Q: A tyrosine stands on a helix of the target, a YCII-related domain-containing protein from Actinomycetes, with a histidine close by, glutamates further along the helices and a glycine-rich strand alongside. A 70-residue minibinder is modelled against that surface. What do we have to work with?
The target sequence: MTDYIVLLFGDTEAWWDTPEEERKAAYDAHGRFTEELERRGHTVIGGAELPRASEARSLAPHATSATDGPWTETAEQLGGYYEVRTDDLDDLMEVCTILSATGDAVEVRRTLSEEESA
The starting binder: SREYGNFPFDPMMFYVLLYVLERLIEEGAMSEEYAERAVEEAEAIEDEEERDEALRDLFYEALAIVRARR

Predicted complex (target, then binder):
Amino acid sequence: MTDYIVLLFGDTEAWWDTPEEERKAAYDAHGRFTEELERRGHTVIGGAELPRASEARSLAPHATSATDGPWTETAEQLGGYYEVRTDDLDDLMEVCTILSATGDAVEVRRTLSEEESA
Amino acid sequence: SREYGNFPFDPMMFYVLLYVLERLIEEGAMSEEYAERAVEEAEAIEDEEERDEALRDLFYEALAIVRARR
């Protein structure tokens, strides 16, 4: 079993400007995503939805004081993440298509084990 | 895994919990009365950390049932 972080990128300002009743379809997709992961033998070990990227505070490399807003000025920003444990990355990517269908970009990165990082 | 373990029970995760519970009820894998009471009891907890823990426990219970039925 290997741990992965599933990173979701999108236009966080447009998302949070969207009325809650209109966000329901995306939240239903997240429900299907977590259900399908568990049904296929993957384990959801964590996750969160993040507020608008404009609410972030950031420090550029070597900065000694924070600035408001995200560090990068890209149109798409980190909007949420999951932590998933699995032994089948290809199947995890297949299930992640549920999330990409909502319009987010999905990036999956392996997290190092304690043995690798010690 | 505790270093990563506990996701906050933000509004999206609550919505995800309700989605999974509704699916289990539809499939006859969990009673509606049990699910409604479990959510109601968890939401009645005043301490935010204890409330989040109760909701997360219910979420993992629901996911374990999904897994057992695959």

A: The tyrosine is the target's Tyr27, and the histidine is His30. The glutamates include Glu20, Glu35 and Glu38, and the strand runs through Val44, Ile45, Gly46 and Gly47. The binder meets them with an N-terminal loop, helix 1 and helix 3. Structures and effects here are all computed by a prediction model, not measured, and real binding may differ.

Q: Start in the binder's N-terminal loop, at Tyr4. Good or bad for binding: Y4R?

A: Good, by a plain margin, in the prediction. Tyr4 makes only a slight contact with the target's Ile45. Arg4 forms a salt bridge with the target's Glu38, and its side chain hydrogen-bonds to the backbone of Val44. The binder's Arg67 also gains contact with the target's Gly41. A positive charge facing a glutamate probably accounts for much of this. Y4R joins the running best.

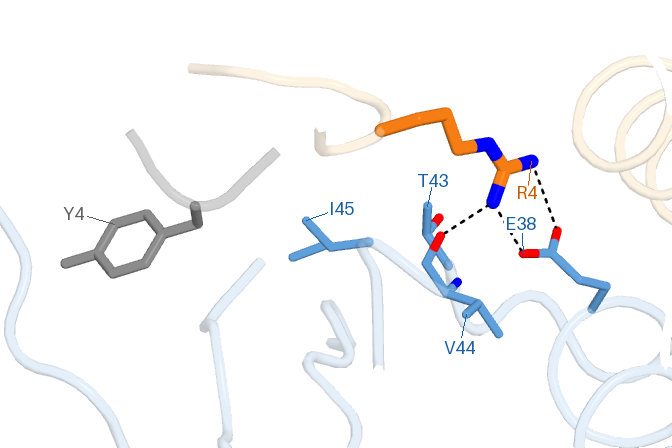
Close-up of Y4R with the target's Glu38, Thr43, Val44 and Ile45; the old side chain is gray, the new one orange and the target's residues blue. Only one of the repeated predictions is pictured each time, with dashes for its possible hydrogen bonds; only those that persist from model to model count as bonds in the text.

Q: Next is Glu22, in helix 1. What is the expected binding outcome of E22R?

A: Probably improved binding, again by a plain margin. Neither Glu22 nor Arg22 has a lasting contact with the target, so the contacts don't explain the gain. One tentative thought is that swapping a negative charge for a positive one suits a target surface with several glutamates, even at a distance. The running best now carries Y4R and E22R.

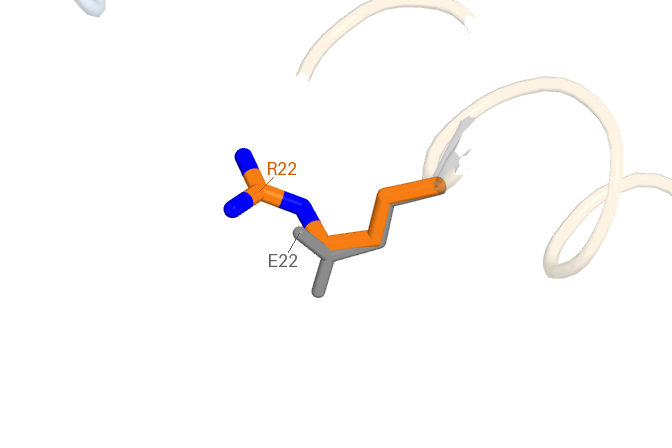
Close-up of E22R, with no target residue near enough to be drawn.

Q: Met12 is near the start of helix 1. Hypothetically, would M12I make this binder worse at binding the target or better?

A: Worse, and by a lot, in the prediction. Yet Met12 and Ile12 are both modelled against the same target residues, Tyr27, His30 and Glu49. Both side chains are nonpolar, too, so the listed contacts leave the drop unexplained. The running best keeps Met12.

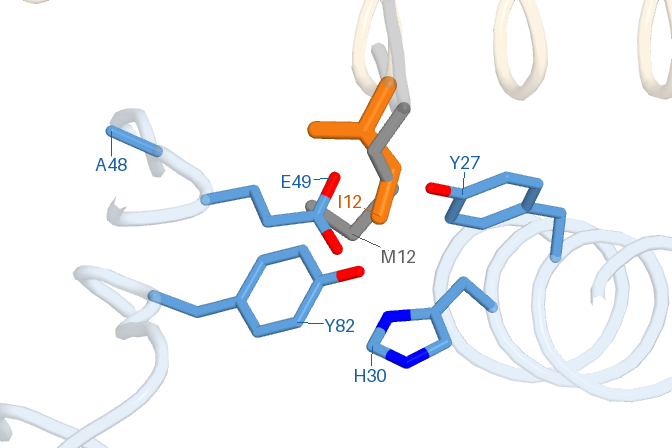
Close-up of M12I with the target's Tyr27, His30, Ala48, Glu49 and Tyr82.

Q: Further along helix 1 is Tyr19. Give me a call on Y19Q: keep, cut, or indifferent?

A: Cut; predicted binding worsens sharply. Tyr19 lies against the target's Gly31 and Arg32. Gln19 turns to Asp28 instead, with a hydrogen bond and some packing, while the binder's Phe59 and Leu63 lose their contact with Thr34. The new hydrogen bond seems not to make up for the lost aromatic surface. Tyr19 stays.

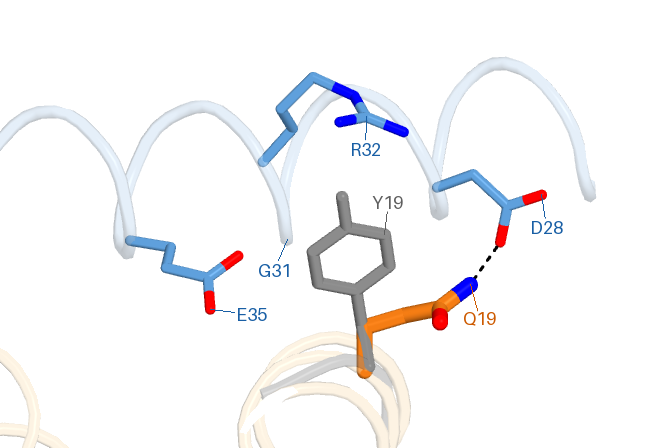
Close-up of Y19Q with the target's Asp28, Gly31, Arg32 and Glu35.

Q: I was wondering whether you might tell me if V16P, in the middle of helix 1, makes this binder a weaker binder of the target.

A: Not weaker, just about equivalent, as far as the model can tell. Val16 sits against the target's His30, Gly31 and Thr34; Pro16 keeps the first two and loses Thr34. Both side chains are compact and nonpolar, which may be why so little changes. With no gain to bank, the running best keeps Val16.

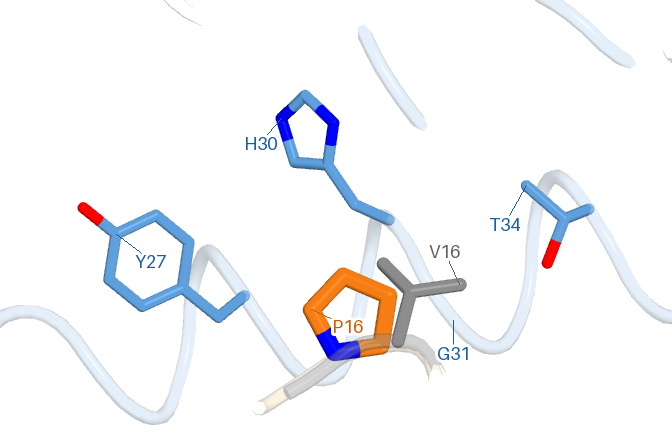
Close-up of V16P with the target's Tyr27, His30, Gly31 and Thr34.

Q: Same position, different chemistry. Good or bad for binding: V16H?

A: Bad, and strongly so, in the prediction. Val16 has its nonpolar contacts with His30, Gly31 and Thr34, but the model cannot place His16 with any confidence, so its contacts can't be read. A bulkier, more polar ring is probably a poor match for this spot. Val16 stays.

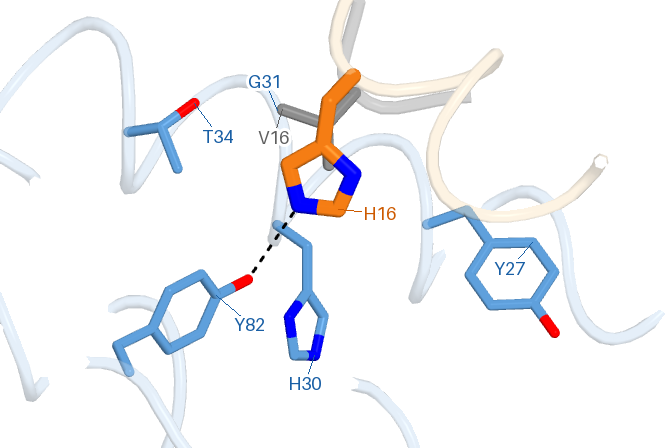
Close-up of V16H with the target's Tyr27, His30, Gly31, Thr34 and Tyr82.

Q: Back to Tyr19. What is the expected binding outcome of Y19D?

A: Probably diminished binding, by a large margin. The packing against Gly31 and Arg32 goes. Asp19 hydrogen-bonds to the backbone of the target's Asp28, but it also brings its negative charge close to that residue's own. Losing the aromatic ring and setting like charges together both plausibly hurt. The running best is unchanged.

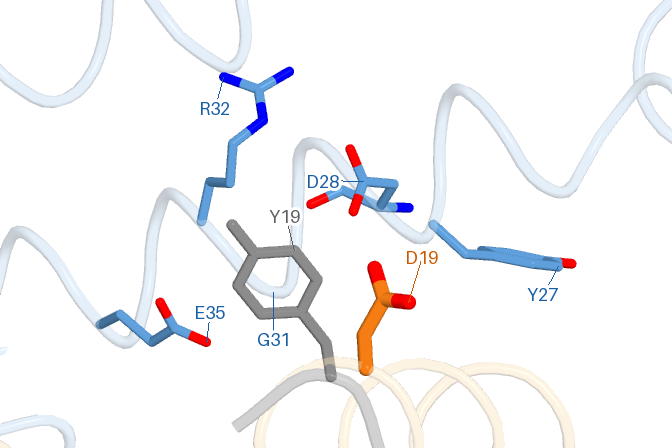
Close-up of Y19D with the target's Tyr27, Asp28, Gly31, Arg32 and Glu35.

Q: Pro11 is at the start of helix 1. Hypothetically, would P11R make this binder worse at binding the target or better?

A: Better, and by a large margin, in the prediction. Pro11 has no lasting contact with the target. Arg11 reaches the target's Glu20, packing against it and forming a salt bridge. Opposite charges meeting where there was no contact before is the likely reason. The running best now carries Y4R, E22R and P11R.

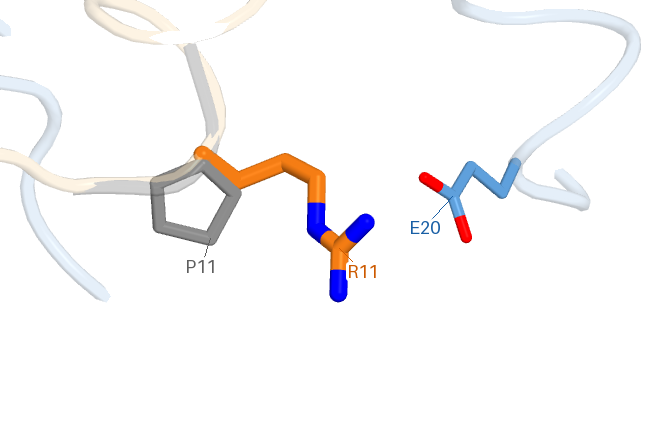
Close-up of P11R with the target's Glu20.

Q: Over to helix 3 and Leu63. Give me a call on L63V: keep, cut, or indifferent?

A: Cut; predicted binding worsens badly. Leu63 touches the target's Thr34, Glu38 and Val44, while the shorter Val63 holds on to Glu38 alone. Arg4 picks up contacts, including a salt bridge with Glu38, but Met12, Met13 and Tyr60 each lose one along the target's strand. Val63 is probably too small to fill the space. Leu63 stays.

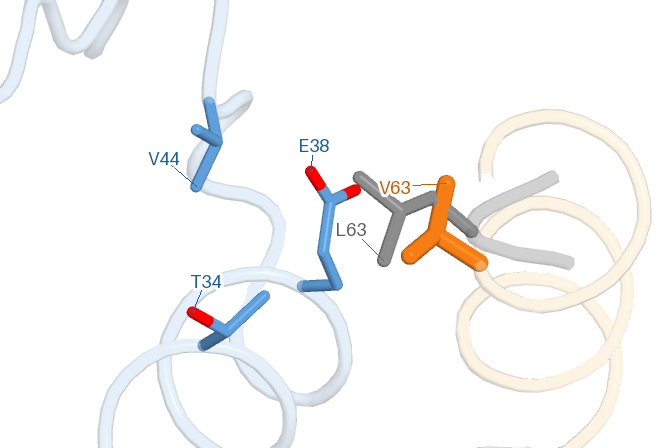
Close-up of L63V with the target's Thr34, Glu38 and Val44.

Q: Asp10 is in the loop just before helix 1, near a target glutamate. I was wondering whether you might tell me if D10Q makes this binder a weaker binder of the target.

A: Yes, a much weaker binder, according to the prediction. The side chain of Asp10 hydrogen-bonds to the backbone of the target's Glu49. Gln10 lacks that bond and only grazes the same residue. Removing a negative charge near a glutamate might sound helpful, but the lost hydrogen bond appears to matter more. Asp10 is retained.

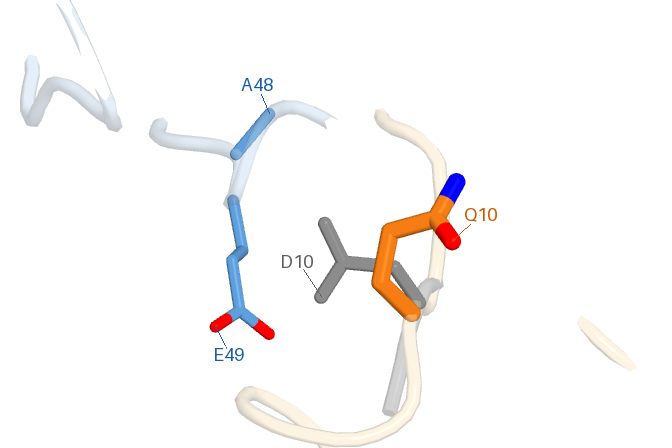
Close-up of D10Q with the target's Ala48 and Glu49.

Q: Two residues earlier in that loop is Pro8. Good or bad for binding: P8S?

A: Bad, by a wide margin, in the prediction. Pro8 has only a light touch on the target's Gly47, whereas the backbone of Ser8 hydrogen-bonds with the backbone of that glycine. Arg4 and Asn6 gain contacts as well, while Met12 loses Ala48 and Met13 loses Gly47. On balance the contacts don't clearly explain so large a drop. Pro8 stays.

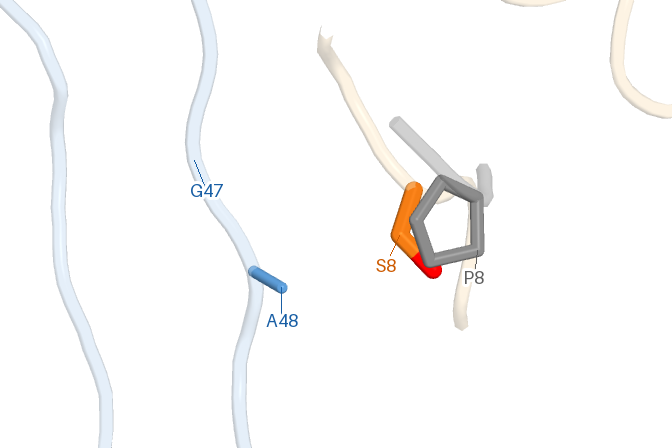
Close-up of P8S with the target's Gly47 and Ala48.

Q: One more at Tyr19, this time with a positive charge. What is the expected binding outcome of Y19K?

A: Probably much diminished binding. In the running best, Tyr19 packs against the target's Gly31, Arg32 and Glu35. Lys19 has no reliable placement in the model, so it can't be credited with any contact, even with acidic residues nearby. As with Gln and Asp here, the aromatic ring is gone, which is the likeliest common cause. Tyr19 remains.

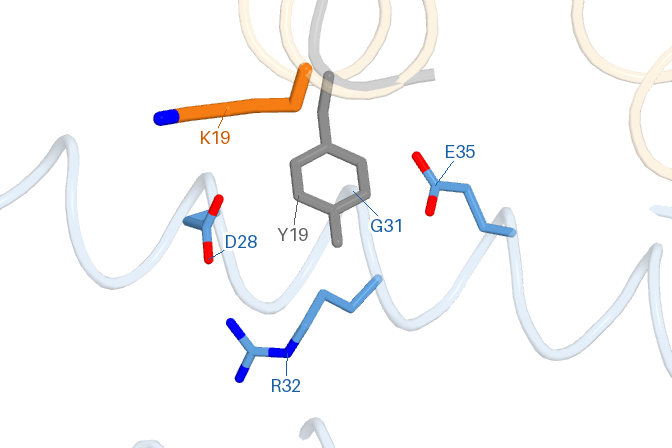
Close-up of Y19K with the target's Asp28, Gly31, Arg32 and Glu35.

Q: Arg67 is near the end of helix 3. Hypothetically, would R67L make this binder worse at binding the target or better?

A: Worse, by a plain margin, in the prediction. Arg67 has a salt bridge with the target's Glu38, hydrogen bonds to Thr43 and to the backbone of Gly41, and packing on Gly41. Leu67 merely brushes Glu38 and Gly41. A nonpolar side chain can't replace those polar and charged contacts, which probably explains the loss. Arg67 stays.

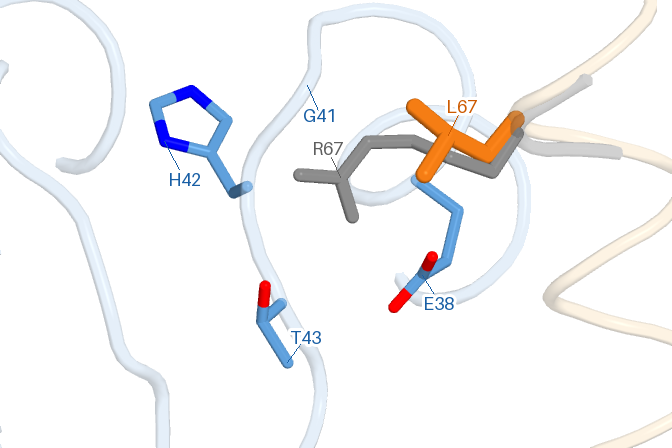
Close-up of R67L with the target's Glu38, Gly41, His42 and Thr43.

Q: Phe7 sits in the N-terminal loop, facing the glycine-rich strand. Give me a call on F7M: keep, cut, or indifferent?

A: Cut; predicted binding falls a long way. Phe7 packs against the target's Gly46, and Met7 does too, adding Val44. Elsewhere, though, Met12 loses Ala48, Met13 loses Gly47 and Tyr60 loses its hydrogen bond to the backbone of Ile45. The flat aromatic ring may suit the glycine strand better, but the contacts at this position don't show why. Phe7 is kept.

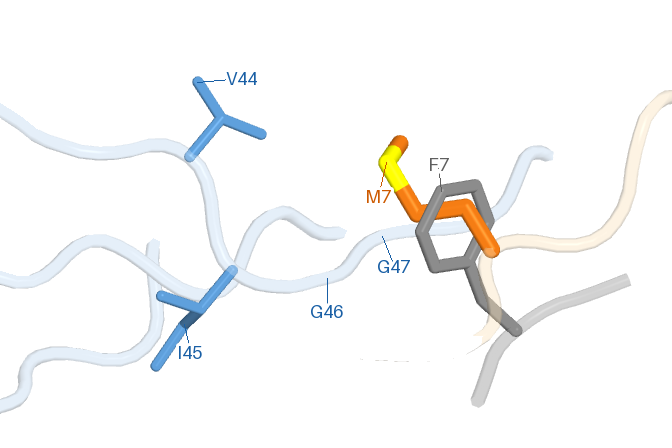
Close-up of F7M with the target's Val44, Ile45, Gly46 and Gly47.

Q: Arg23, in helix 1, faces the target's Glu35. I was wondering whether you might tell me if R23H makes this binder a weaker binder of the target.

A: Yes, far weaker, in the prediction. Arg23 packs against Glu35 and forms a salt bridge with it. His23 still packs there and makes a hydrogen bond, but the salt bridge is gone. Histidine is mostly uncharged at neutral pH, so a weaker attraction to the glutamate is a fair inference. Arg23 stays.

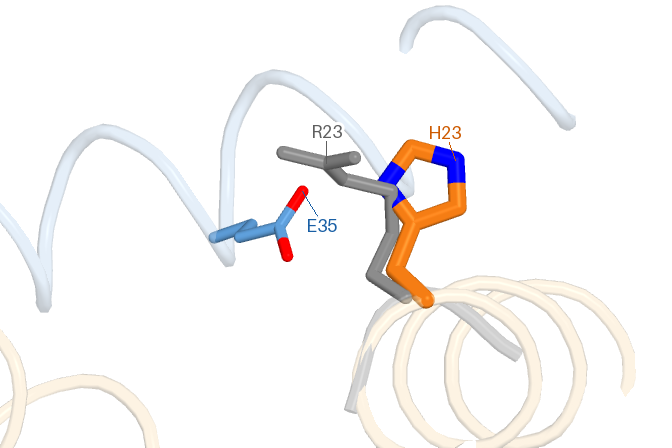
Close-up of R23H with the target's Glu35.

Q: Phe59 is in helix 3. Good or bad for binding: F59L?

A: Bad, by a plain margin, in the prediction. Phe59 packs against the target's Thr34 and Val44, and Leu59 has no lasting contact with either. Arg4 gains contacts with Glu38 and Val44, apparently without making up the difference. The smaller side chain probably leaves a gap where the ring was. The running best keeps Phe59.

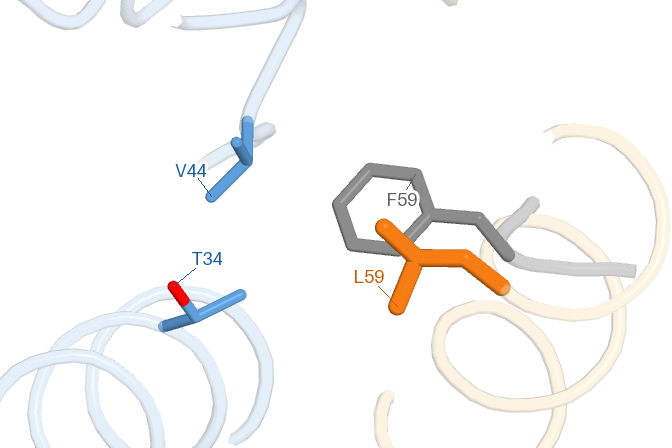
Close-up of F59L with the target's Thr34 and Val44.

Q: Val16 again, now with a larger nonpolar side chain. What is the expected binding outcome of V16L?

A: Probably diminished binding, and by a lot. Val16 meets His30, Gly31 and Thr34, but Leu16 keeps only His30, and Met12 and Met13 lose contacts with Ala48 and Gly47. Being nonpolar is evidently not enough here; the extra bulk is the likely problem, in keeping with the compact Pro16 coming out level. Val16 stays.

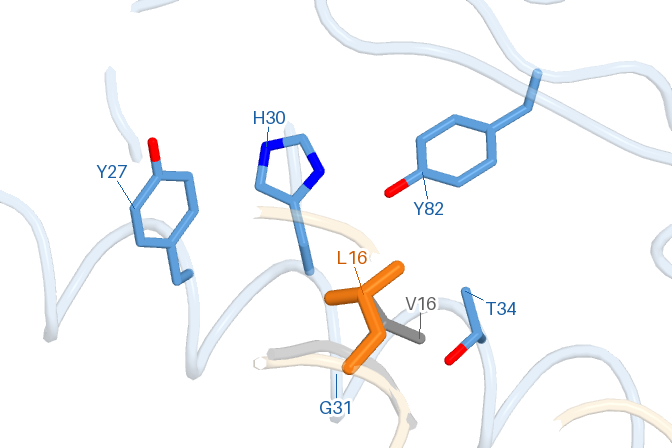
Close-up of V16L with the target's Tyr27, His30, Gly31, Thr34 and Tyr82.

Q: And Met12 once more. Hypothetically, would M12S make this binder worse at binding the target or better?

A: Worse, by a large margin, in the prediction. Met12 packs against the target's Tyr27, His30, Ala48 and Glu49. The model gives no dependable position for Ser12, so its contacts are unknown. A small polar side chain is unlikely to cover the same nonpolar area. Met12 stays.

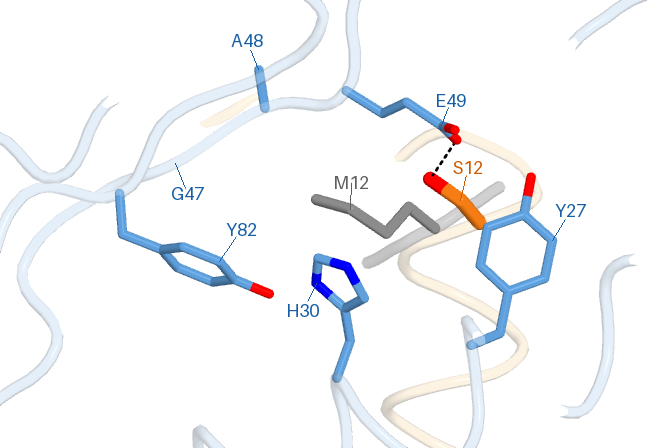
Close-up of M12S with the target's Tyr27, His30, Gly47, Ala48, Glu49 and Tyr82.

Q: So which design comes out on top?

A: The variant combining Y4R/P11R/E22R, which is predicted to bind far better than the starting binder. Whether it binds in reality is unknown.
The final binder: SRERGNFPFDRMMFYVLLYVLRRLIEEGAMSEEYAERAVEEAEAIEDEEERDEALRDLFYEALAIVRARR

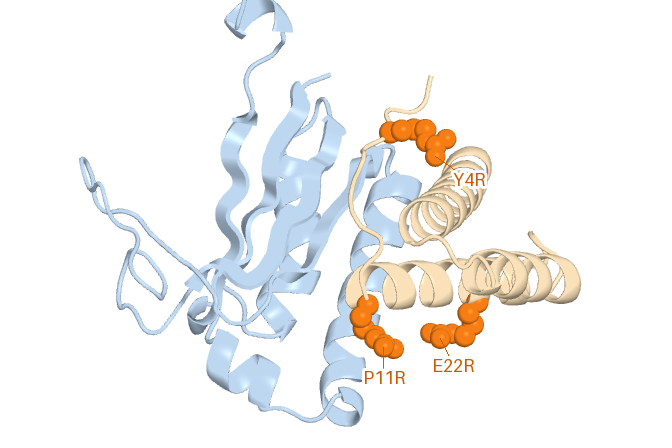
The whole final complex, with the target in pale blue, the binder in pale orange and the side chains that differ from the start as orange spheres.

Q: What does this target want from a binder, then?

A: The predictions favor arginines facing its glutamates: Arg11 for Glu20, Arg23 for Glu35, and Arg4 and Arg67 for Glu38. Histidine at 23 and leucine at 67 both fall short. Arg22 also helps in the model, but with no contact to explain it, it is a weaker guide.

Between those charges, the predictions favor a close nonpolar fit. Position 19 calls for tyrosine against Gly31 and Arg32, since glutamine, aspartate and lysine all lose heavily. Position 16 wants something compact and nonpolar: valine or proline, not leucine or histidine. Met12 is best left alone, though the failure of isoleucine there is unexplained. In helix 3, Phe59 and Leu63 fill space beside Thr34 and Val44 that smaller side chains leave open.

In the loop, Asp10 earns its place through its hydrogen bond to the backbone of Glu49, despite the like charge. Phe7 and Pro8 are also worth keeping, for reasons the contacts don't settle. The main things to avoid are trimming or overfilling the nonpolar core, and trusting a new contact by itself: several variants gain a salt bridge or hydrogen bond and are still predicted to bind worse.